# A nanobody against acyl carrier protein from Bacteria candidate phyla

Target sequence: MDKVILDKLYQIISQHTGVDPNDISPEQDFVDDLNISELELAEIISTIEDELEIEIDPEDAKAIRTVADLAIIIEEAGYL

Starting nanobody, numbered sequentially like the target: QVQLQESGGGLVEAGGSLRLSCLGSGLTDPFLSMGWFRQAPGKEREFVASILYSGRSTNYADSVKGRFTISRDNAKNTVYLQMSSLKPEDTAVYYCAGRSFGTPIVWGQGTQVTVSS

Co-folded model of the target and the binder:
């Protein structure tokens, strides 16, 4: 997992939720572990698309459960 | 238990084509990401191609761009690798892989592809 992508993702999640970036890890489920609603996740994804200048397919976004899943999608959407 | 099974490998002449298939079983939901890796004798396993859940976001190793096409059929829990313009350097065991959180990376057992000059 690319640490640069993970660090960027932690900051964006923190900006939307107030969770300390140091308390976020790749294995955490957005809903079950971070208490992030599906609506909040959609807002986080929109921010990622804007800030990283990438396009995340809505069907791929619906498959996300964990922080690692989102990082995988960012990586495979061409941000590297 | 989740399993991946490759098929479609074989012997093919240089310049030829081959289509690999990988069938997933034991899944409740399709994998977020599926892909193909390969390993030639005495070398490390290397990335070939990957495809996300939607089937629209794909990545390829530079060595196969323009020659290989990955696709998936979520209704059949299957991923495909269409290989064209094959070269002797493409000779390897090809492995299917799938991942999402909640499931460790799942590897198939591999299928041999041999490209003769």
């Amino acid at each position: 997992m690319d640490k640069v992508i993970l660090d960027k993702l932690y900051q964006i999640i923190s900006q939307h939720t107030g969770v300390d970036p140091n308390d976020i890890s790749p294995e955490q489920d957005f809903v079950d572990d971070l208490n992030i609603s599906e609506l909040e996740l959609a807002e986080i994804i929109s921010t990622i698309e804007d800030e990283l200048e990438i396009e995340i397919d809505p069907e791929d976004a619906k498959a996300i459960r964990t922080v690692a899943d989102l990082a995988i999608i960012i990586e495979e959407a061409g941000y590297l | 238990q989740v399993q991946l099974q490759e098929s479609g490998g074989g012997l093919v002449e240089a310049g030829g084509s081959l289509r690999l298939s990988c069938l997933g079983s034991g899944l409740t939901d399709p994998f977020l990401s599926m892909g193909w890796f390969r390993q030639a004798p005495g070398k490390e396993r290397e990335f070939v191609a990957s495809i996300l859940y939607s089937g629209r976001s794909t990545n390829y190793a530079d060595s196969v761009k323009g020659r290989f096409t990955i696709s998936r059929d979520n209704a059949k829990n299957t991923v495909y690798l269409q290989m064209s313009s094959l070269k002797p350097e493409d000779t390897a065991v090809y492995y299917c892989a799938g991942r999402s959180f909640g499931t460790p990376i799942v590897w198939g057992q591999g299928t041999q592809v041999t490209v003769s000059s």

Every structure and outcome here comes from computational prediction, not from a laboratory measurement.

## Round 1: Arg56Tyr

What does tyrosine do in place of the binder's CDR2 arginine?

Computed binding goes down. Arg56 forms salt bridges with the target's Asp57 and Glu59, which a neutral tyrosine cannot do, and the mutant has no reliable placement. The starting design remains the template, the best design so far.

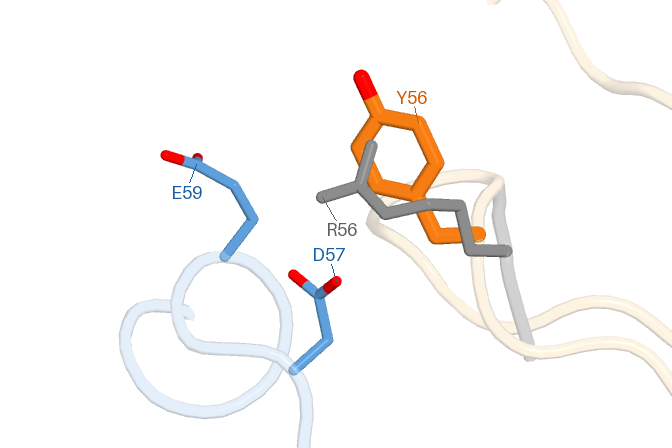
Arg56Tyr near target Asp57 and Glu59, with the old side chain gray, the new one orange and target residues blue. Each close-up shows one of several predicted models, with close polar atoms joined by dashes; some don't hold up in repeat predictions, and the text doesn't count them.

## Round 2: Leu52Arg

How does arginine fare at position 52 of CDR2?

It comes out far behind in the prediction. Leu52 nestles against the target's Asp60, Ile73 and Glu76, while the mutant's position is uncertain. Despite the nearby acids, this spot probably suits a compact hydrophobic group better than a long, charged one.

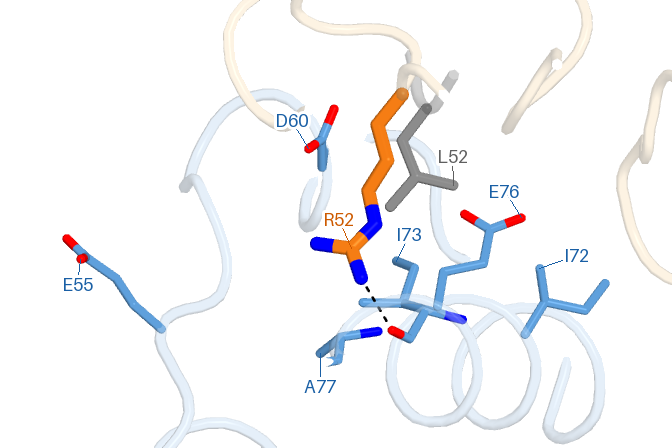
Leu52Arg with target Asp60, Ile73 and Glu76.

## Round 3: Leu32Gly

What follows when this CDR1 leucine becomes glycine?

The mutant is predicted to bind much more weakly, and no dependable complex emerges. Leu32 covers the target's Asp69, Ile72 and Ile73. Glycine has no side chain to bury those isoleucines and may also loosen the loop.

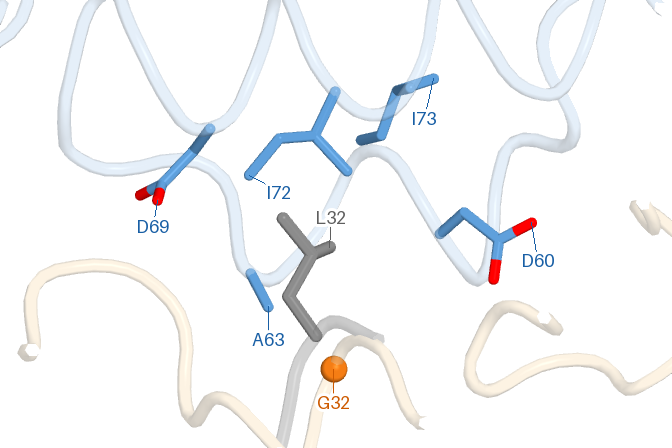
Leu32Gly with target Asp69, Ile72 and Ile73.

## Round 4: Arg56Asp

What is the effect of reversing the charge at binder position 56?

Computed binding drops sharply, leaving the docking uncertain. Where arginine pairs with the target's Asp57 and Glu59, aspartate would repel them. That may explain why it costs more than neutral tyrosine.

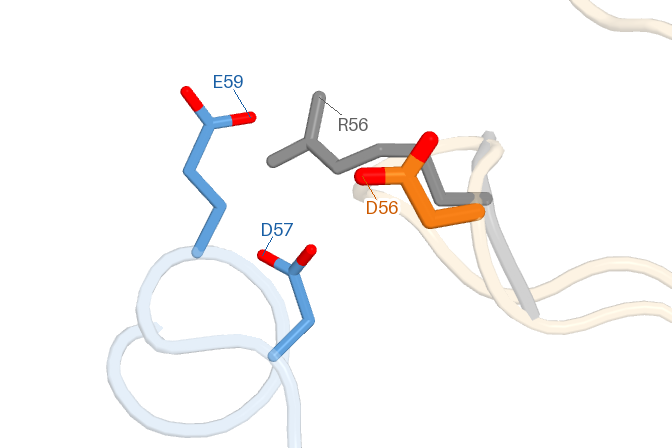
Arg56Asp, laid onto the template's pose, with target Asp57 and Glu59.

## Round 5: Ser50Asn

How does asparagine compare with serine at position 50 of CDR2?

It falls far behind in the prediction, with no trustworthy placement. Ser50 only grazes the target's Glu76, so lost contacts do not explain this. A larger side chain may crowd the site.

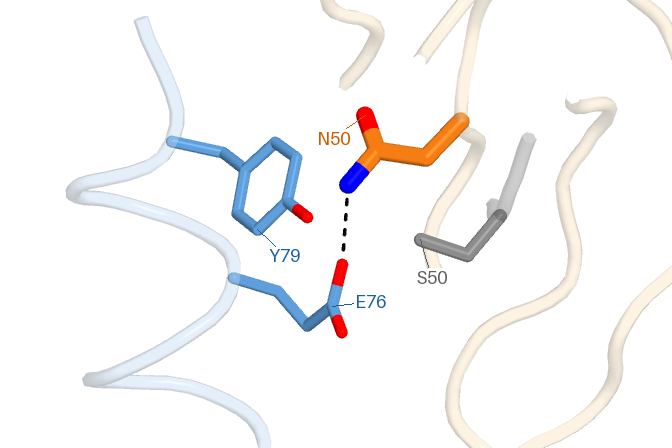
Ser50Asn with target Glu76 and Tyr79.

## Round 6: Ser33Thr

What does an extra methyl group do at position 33 of CDR1?

Computed binding goes down steeply, and the binder's position becomes unclear. Ser33 hydrogen-bonds to the target's Glu76. Threonine also has a hydroxyl, so its branched shape is the likelier problem. The template is still the starting design.

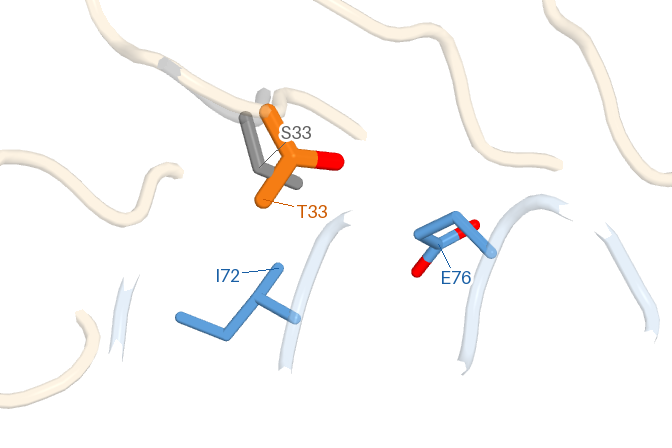
Ser33Thr with target Ile72 and Glu76.

## Round 7: Tyr53Ile, Asn59Tyr and Gly102Tyr

How do two CDR2 mutations and one in CDR3 perform together?

They come out ahead in the prediction, and all three enter the template. Ile53 keeps Tyr53's backbone hydrogen bond to the target's Asp60 and its contact with Ala63, but leans on Asp60 instead of Glu59. Binder position 59 trades a hydrogen bond to the target's Glu76 backbone for tyrosine packing against Glu76 and Ala77. Tyr102 reaches the target's Glu27, where glycine made no lasting contact.

The added packing plausibly outweighs a lost salt bridge from binder Asp29 to target Arg65, though no single mutation can take the credit.

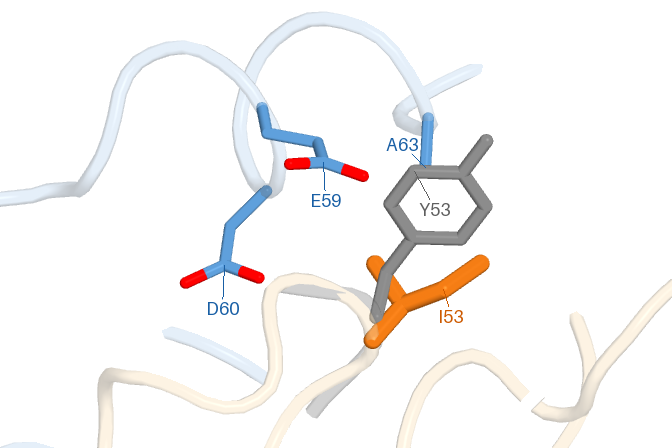
Tyr53Ile with target Glu59, Asp60 and Ala63.

## Round 8: Phe101Gly

What happens when this CDR3 phenylalanine becomes glycine?

The mutant is predicted to bind much more tightly and becomes the template. The ring's contacts with the target's Thr66 and Asp69 disappear, but the backbone hydrogen bond to Asp69 survives. The neighbouring Tyr102 gains contacts with the target's Pro26 and Ala68, suggesting that a smaller, more flexible residue lets the loop settle into a better fit.

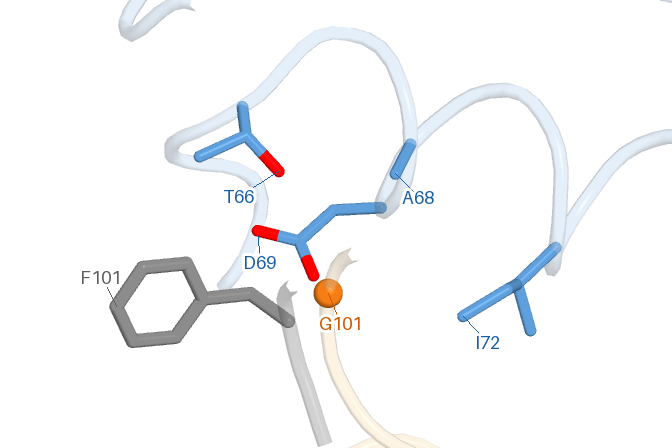
Phe101Gly with target Thr66, Ala68 and Asp69.

## Round 9: Ser33Ala

How does alanine fare at position 33 of CDR1?

Computed binding goes up, and Ala33 joins the template. Serine's hydrogen bond to the target's Glu76 gives way to simple packing against the same residue. Taken with the threonine result, this suggests that small size matters more here than a hydroxyl.

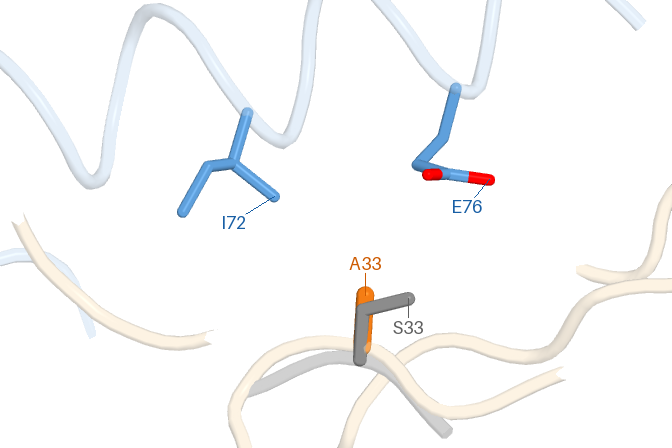
Ser33Ala with target Ile72 and Glu76.

## Round 10: Arg99Phe

What does an aromatic ring do in place of the CDR3 arginine?

It leaves the design far behind in the prediction. In the template, Arg99 lies along the target's Ile72 and forms salt bridges with Glu75 and Glu76. Phe99 holds no stable contact, and the binder shifts. Its Leu32 moves from the target's Ile72 toward Asp60 and Ala63, Tyr102 picks up Ile72, and Ala33 and Ser50 lose their contacts with Glu76. The arginine appears to anchor the whole arrangement.

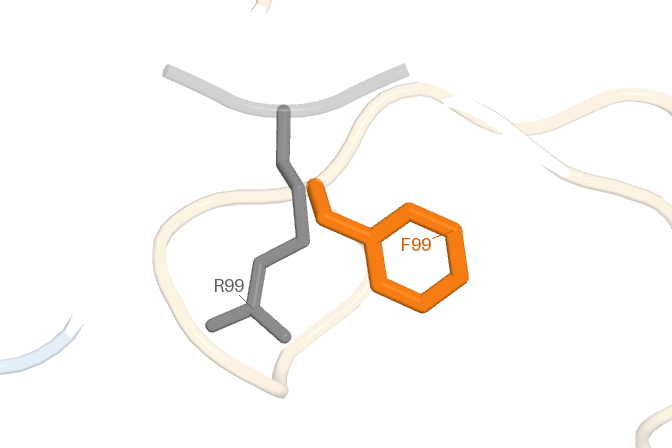
Arg99Phe, with the old binder laid onto the new pose and no target residue close enough to draw.

## Round 11: Leu32Ile, Ser54His and Arg56Lys

What comes of combining one CDR1 mutation with two in CDR2?

Computed binding falls a long way. Ile32 keeps leucine's contacts and adds the target's Ala63. His54 retains the backbone hydrogen bond to the target's Asp60 but loses serine's side-chain bond. Lys56, though positive, touches the target's Asp57 and Glu59 without forming salt bridges.

The binder also loses Ile53's backbone bond to Asp60 and Tyr102's contact with Ala68. A weakened polar network around CDR2 is a plausible cause, but the mutations cannot be judged separately.

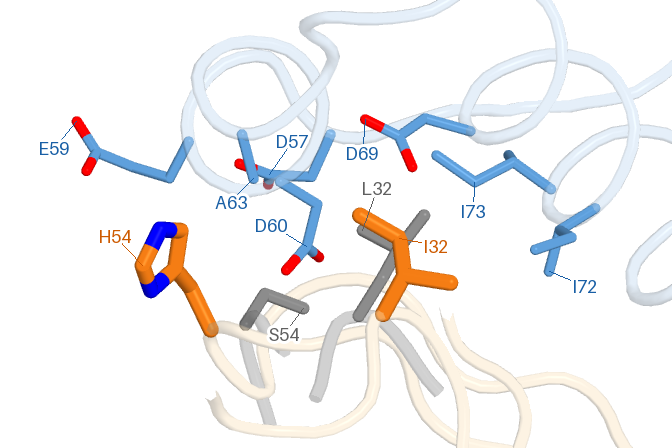
Leu32Ile and Ser54His with target Glu59, Asp60, Ala63, Ile72 and Ile73.

## Round 12: Ser54His, Arg99Tyr and Gly101Phe

How do three ring-bearing side chains fare across CDR2 and CDR3?

The design is predicted to bind far more weakly and has no convincing placement. The mutations remove Ser54's hydroxyl, which bonds to the target's Asp60, and Arg99's charge, which pairs with Glu75 and Glu76. They also restore the ring whose removal helped in round 8. Any of these could contribute.

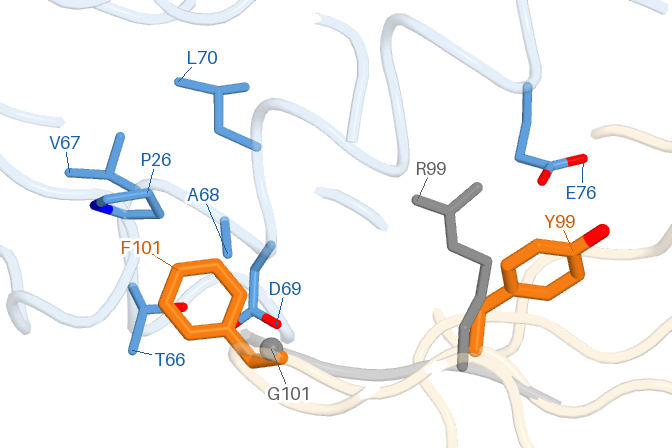
Gly101Phe and Arg99Tyr, laid onto the template's pose, with target Thr66, Ala68, Asp69 and Glu76.

## Round 13: Arg99Ile

What about an aliphatic side chain at binder position 99?

Computed binding again goes down heavily, with the docking unresolved. Isoleucine could in principle rest against the target's Ile72, but it cannot pair with Glu75 and Glu76. As with phenylalanine, hydrophobicity seems a poor substitute for arginine's reach and charge.

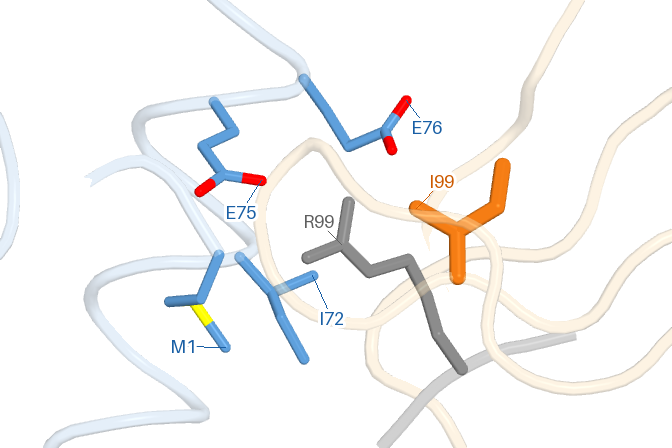
Arg99Ile, laid onto the template's pose, with target Ile72, Glu75 and Glu76.

## Round 14: Leu52Arg, Ile53Ser and Tyr102Arg

How does the binder respond to two arginines and a serine in CDR2 and CDR3?

It comes out far behind in the prediction, without a credible complex. In the template, Leu52 meets the target's Asp60, Ile73 and Glu76, Ile53 meets Ala63, and Tyr102 spans Met1, Pro26, Glu27 and Ala68. Polar replacements probably disrupt this packing. Leu52Arg was already costly alone, but each mutation's share is unknown.

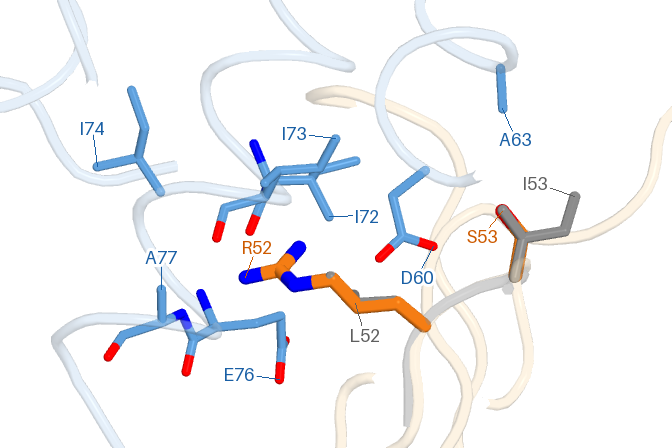
Leu52Arg and Ile53Ser, laid onto the template's pose, with target Asp60, Ala63, Ile73 and Glu76.

## Round 15: Tyr102Arg

What does this CDR3 mutation do by itself?

Predicted binding is much weaker. Arg102 hydrogen-bonds to the target's Glu27 backbone and touches Thr66, but gives up tyrosine's contacts with Met1, Pro26 and Ala68. This largely nonpolar patch seems to prefer a broad ring, even on an acidic target.

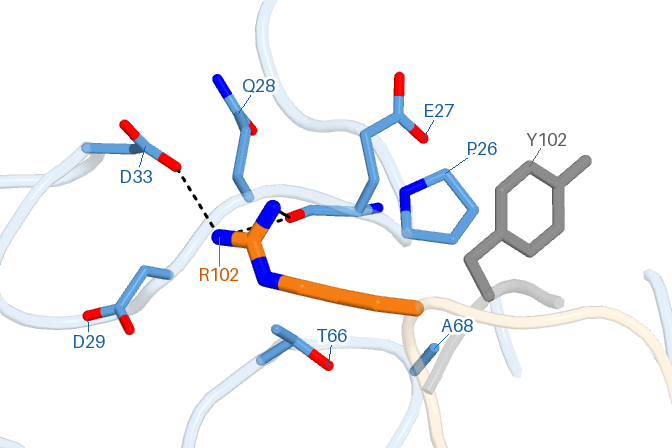
Tyr102Arg with target Pro26, Glu27, Thr66 and Ala68.

## Round 16: Ser54Val

How does valine compare with serine at position 54 of CDR2?

Computed binding goes down markedly. Ser54 touches the target's Glu59 and bonds to Asp60 through both backbone and hydroxyl. Val54 instead lands against Ala63 and Asp69 as the binder shifts.

The binder's Arg56 takes up a backbone bond to Asp60 while Ile53 loses its own, and Leu32 leaves the target's Asp69 and Ile73 for Ala68. Serine's small, hydrogen-bonding side chain probably helps hold CDR2 in register.

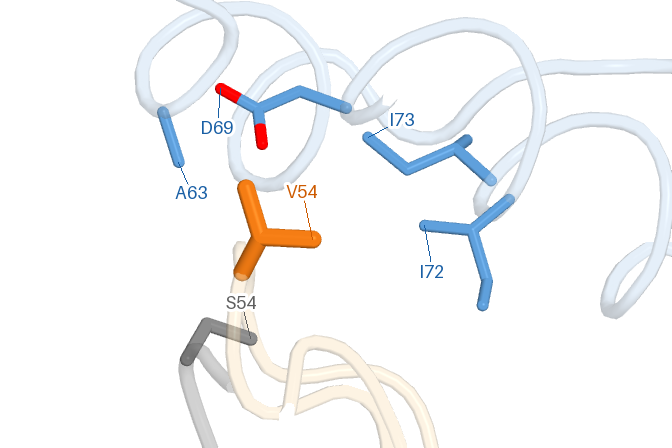
Ser54Val, with the old binder laid onto the new pose, and target Ala63, Asp69, Ile72 and Ile73.

## Round 17: Ser50Gln, Ser57Gly and Tyr102Val

What results from replacing two CDR2 serines along with the CDR3 tyrosine?

The combination trails far behind in the prediction. Gln50 keeps the hydrogen bond that Ser50 now makes to the target's Glu76 and also presses against it, while the binder's Ala33 loses touch with that residue. Gly57 gives up serine's hydrogen bond to the target's Asp60 and only brushes it. Val102 retains the target's Pro26 and Glu27 but not Met1 or Ala68. These losses may add up, though none is isolated here.

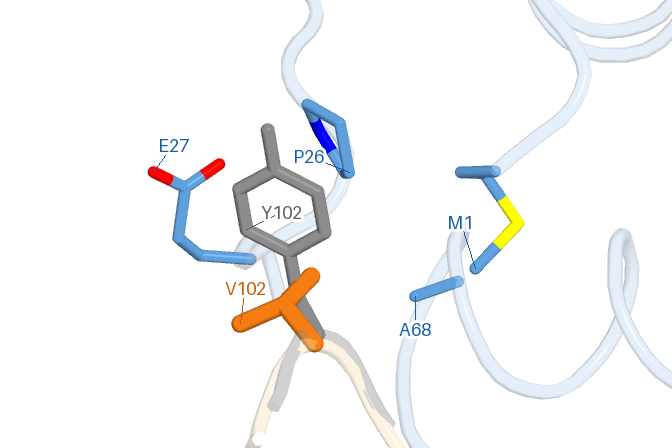
Tyr102Val with target Met1, Pro26, Glu27 and Ala68.

## Round 18: Tyr102Glu

What does a negative charge do at binder position 102?

The mutant is predicted to bind more weakly, so the template stands. Glu102 still touches the target's Pro26, but loses Met1 and Ala68 and brings a like charge close to Glu27. Lost packing and repulsion probably both count. The contacts do not explain why it costs less than arginine.

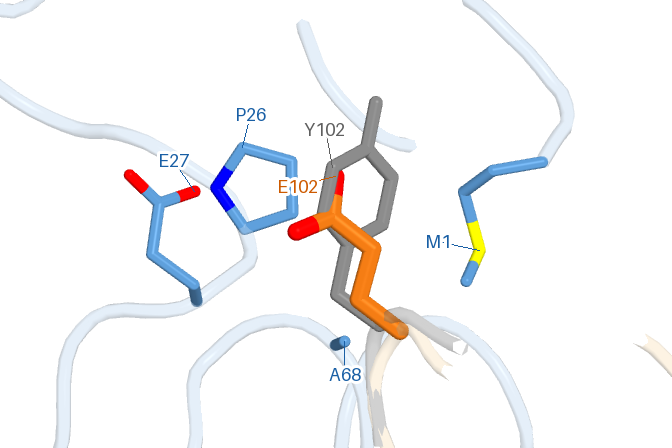
Tyr102Glu with target Met1, Pro26, Glu27 and Ala68.

## Ser33Ala, Tyr53Ile, Asn59Tyr, Phe101Gly and Gly102Tyr together

The best design overall is the template from round 9, which carries these five mutations. It is predicted to bind far more tightly than the starting nanobody, with a confidently modelled interface.

Its sequence is: QVQLQESGGGLVEAGGSLRLSCLGSGLTDPFLAMGWFRQAPGKEREFVASILISGRSTYYADSVKGRFTISRDNAKNTVYLQMSSLKPEDTAVYYCAGRSGYTPIVWGQGTQVTVSS

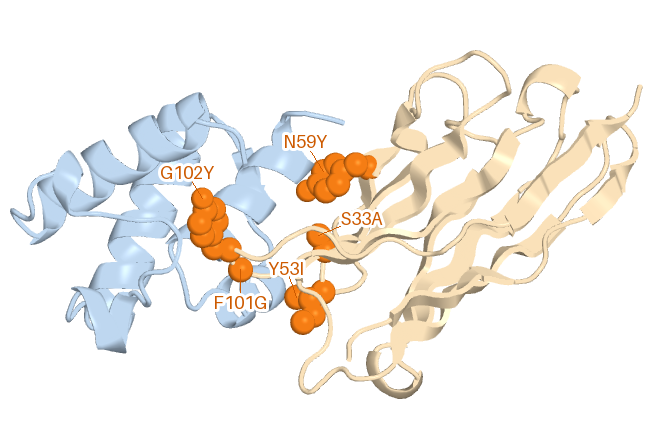
The whole final complex, with the target pale blue, the binder pale orange and side chains that differ from the start as orange spheres.

What does this target want from a binder?

The predictions favor a hydrophobic centre flanked by well-placed charges. The binder's Leu32 and Leu52 cover the target's Ile72 and Ile73 region. Arg56 pairs with the target's Asp57 and Glu59, and Arg99 with Glu75 and Glu76. The target's Asp60 takes hydrogen bonds from Ser54, Ser57 and the Ile53 backbone.

They also favor small binder residues in what appear to be tight spots: Ala33 and Ser50 beside the target's Glu76, and Gly101 bonding to Asp69 through its backbone. Tyr102 supplies a broad ring for the target's Met1, Pro26, Glu27 and Ala68. Tyr59 covers the target's Glu76 and Ala77, though it was never tested alone.

The predictions argue against replacing either arginine, stripping Leu32 of its side chain, or enlarging binder positions 33, 50, 54 and 101. Acidic as this target is, they also disfavor arginine at binder positions 52 and 102, where packing appears to matter more than charge.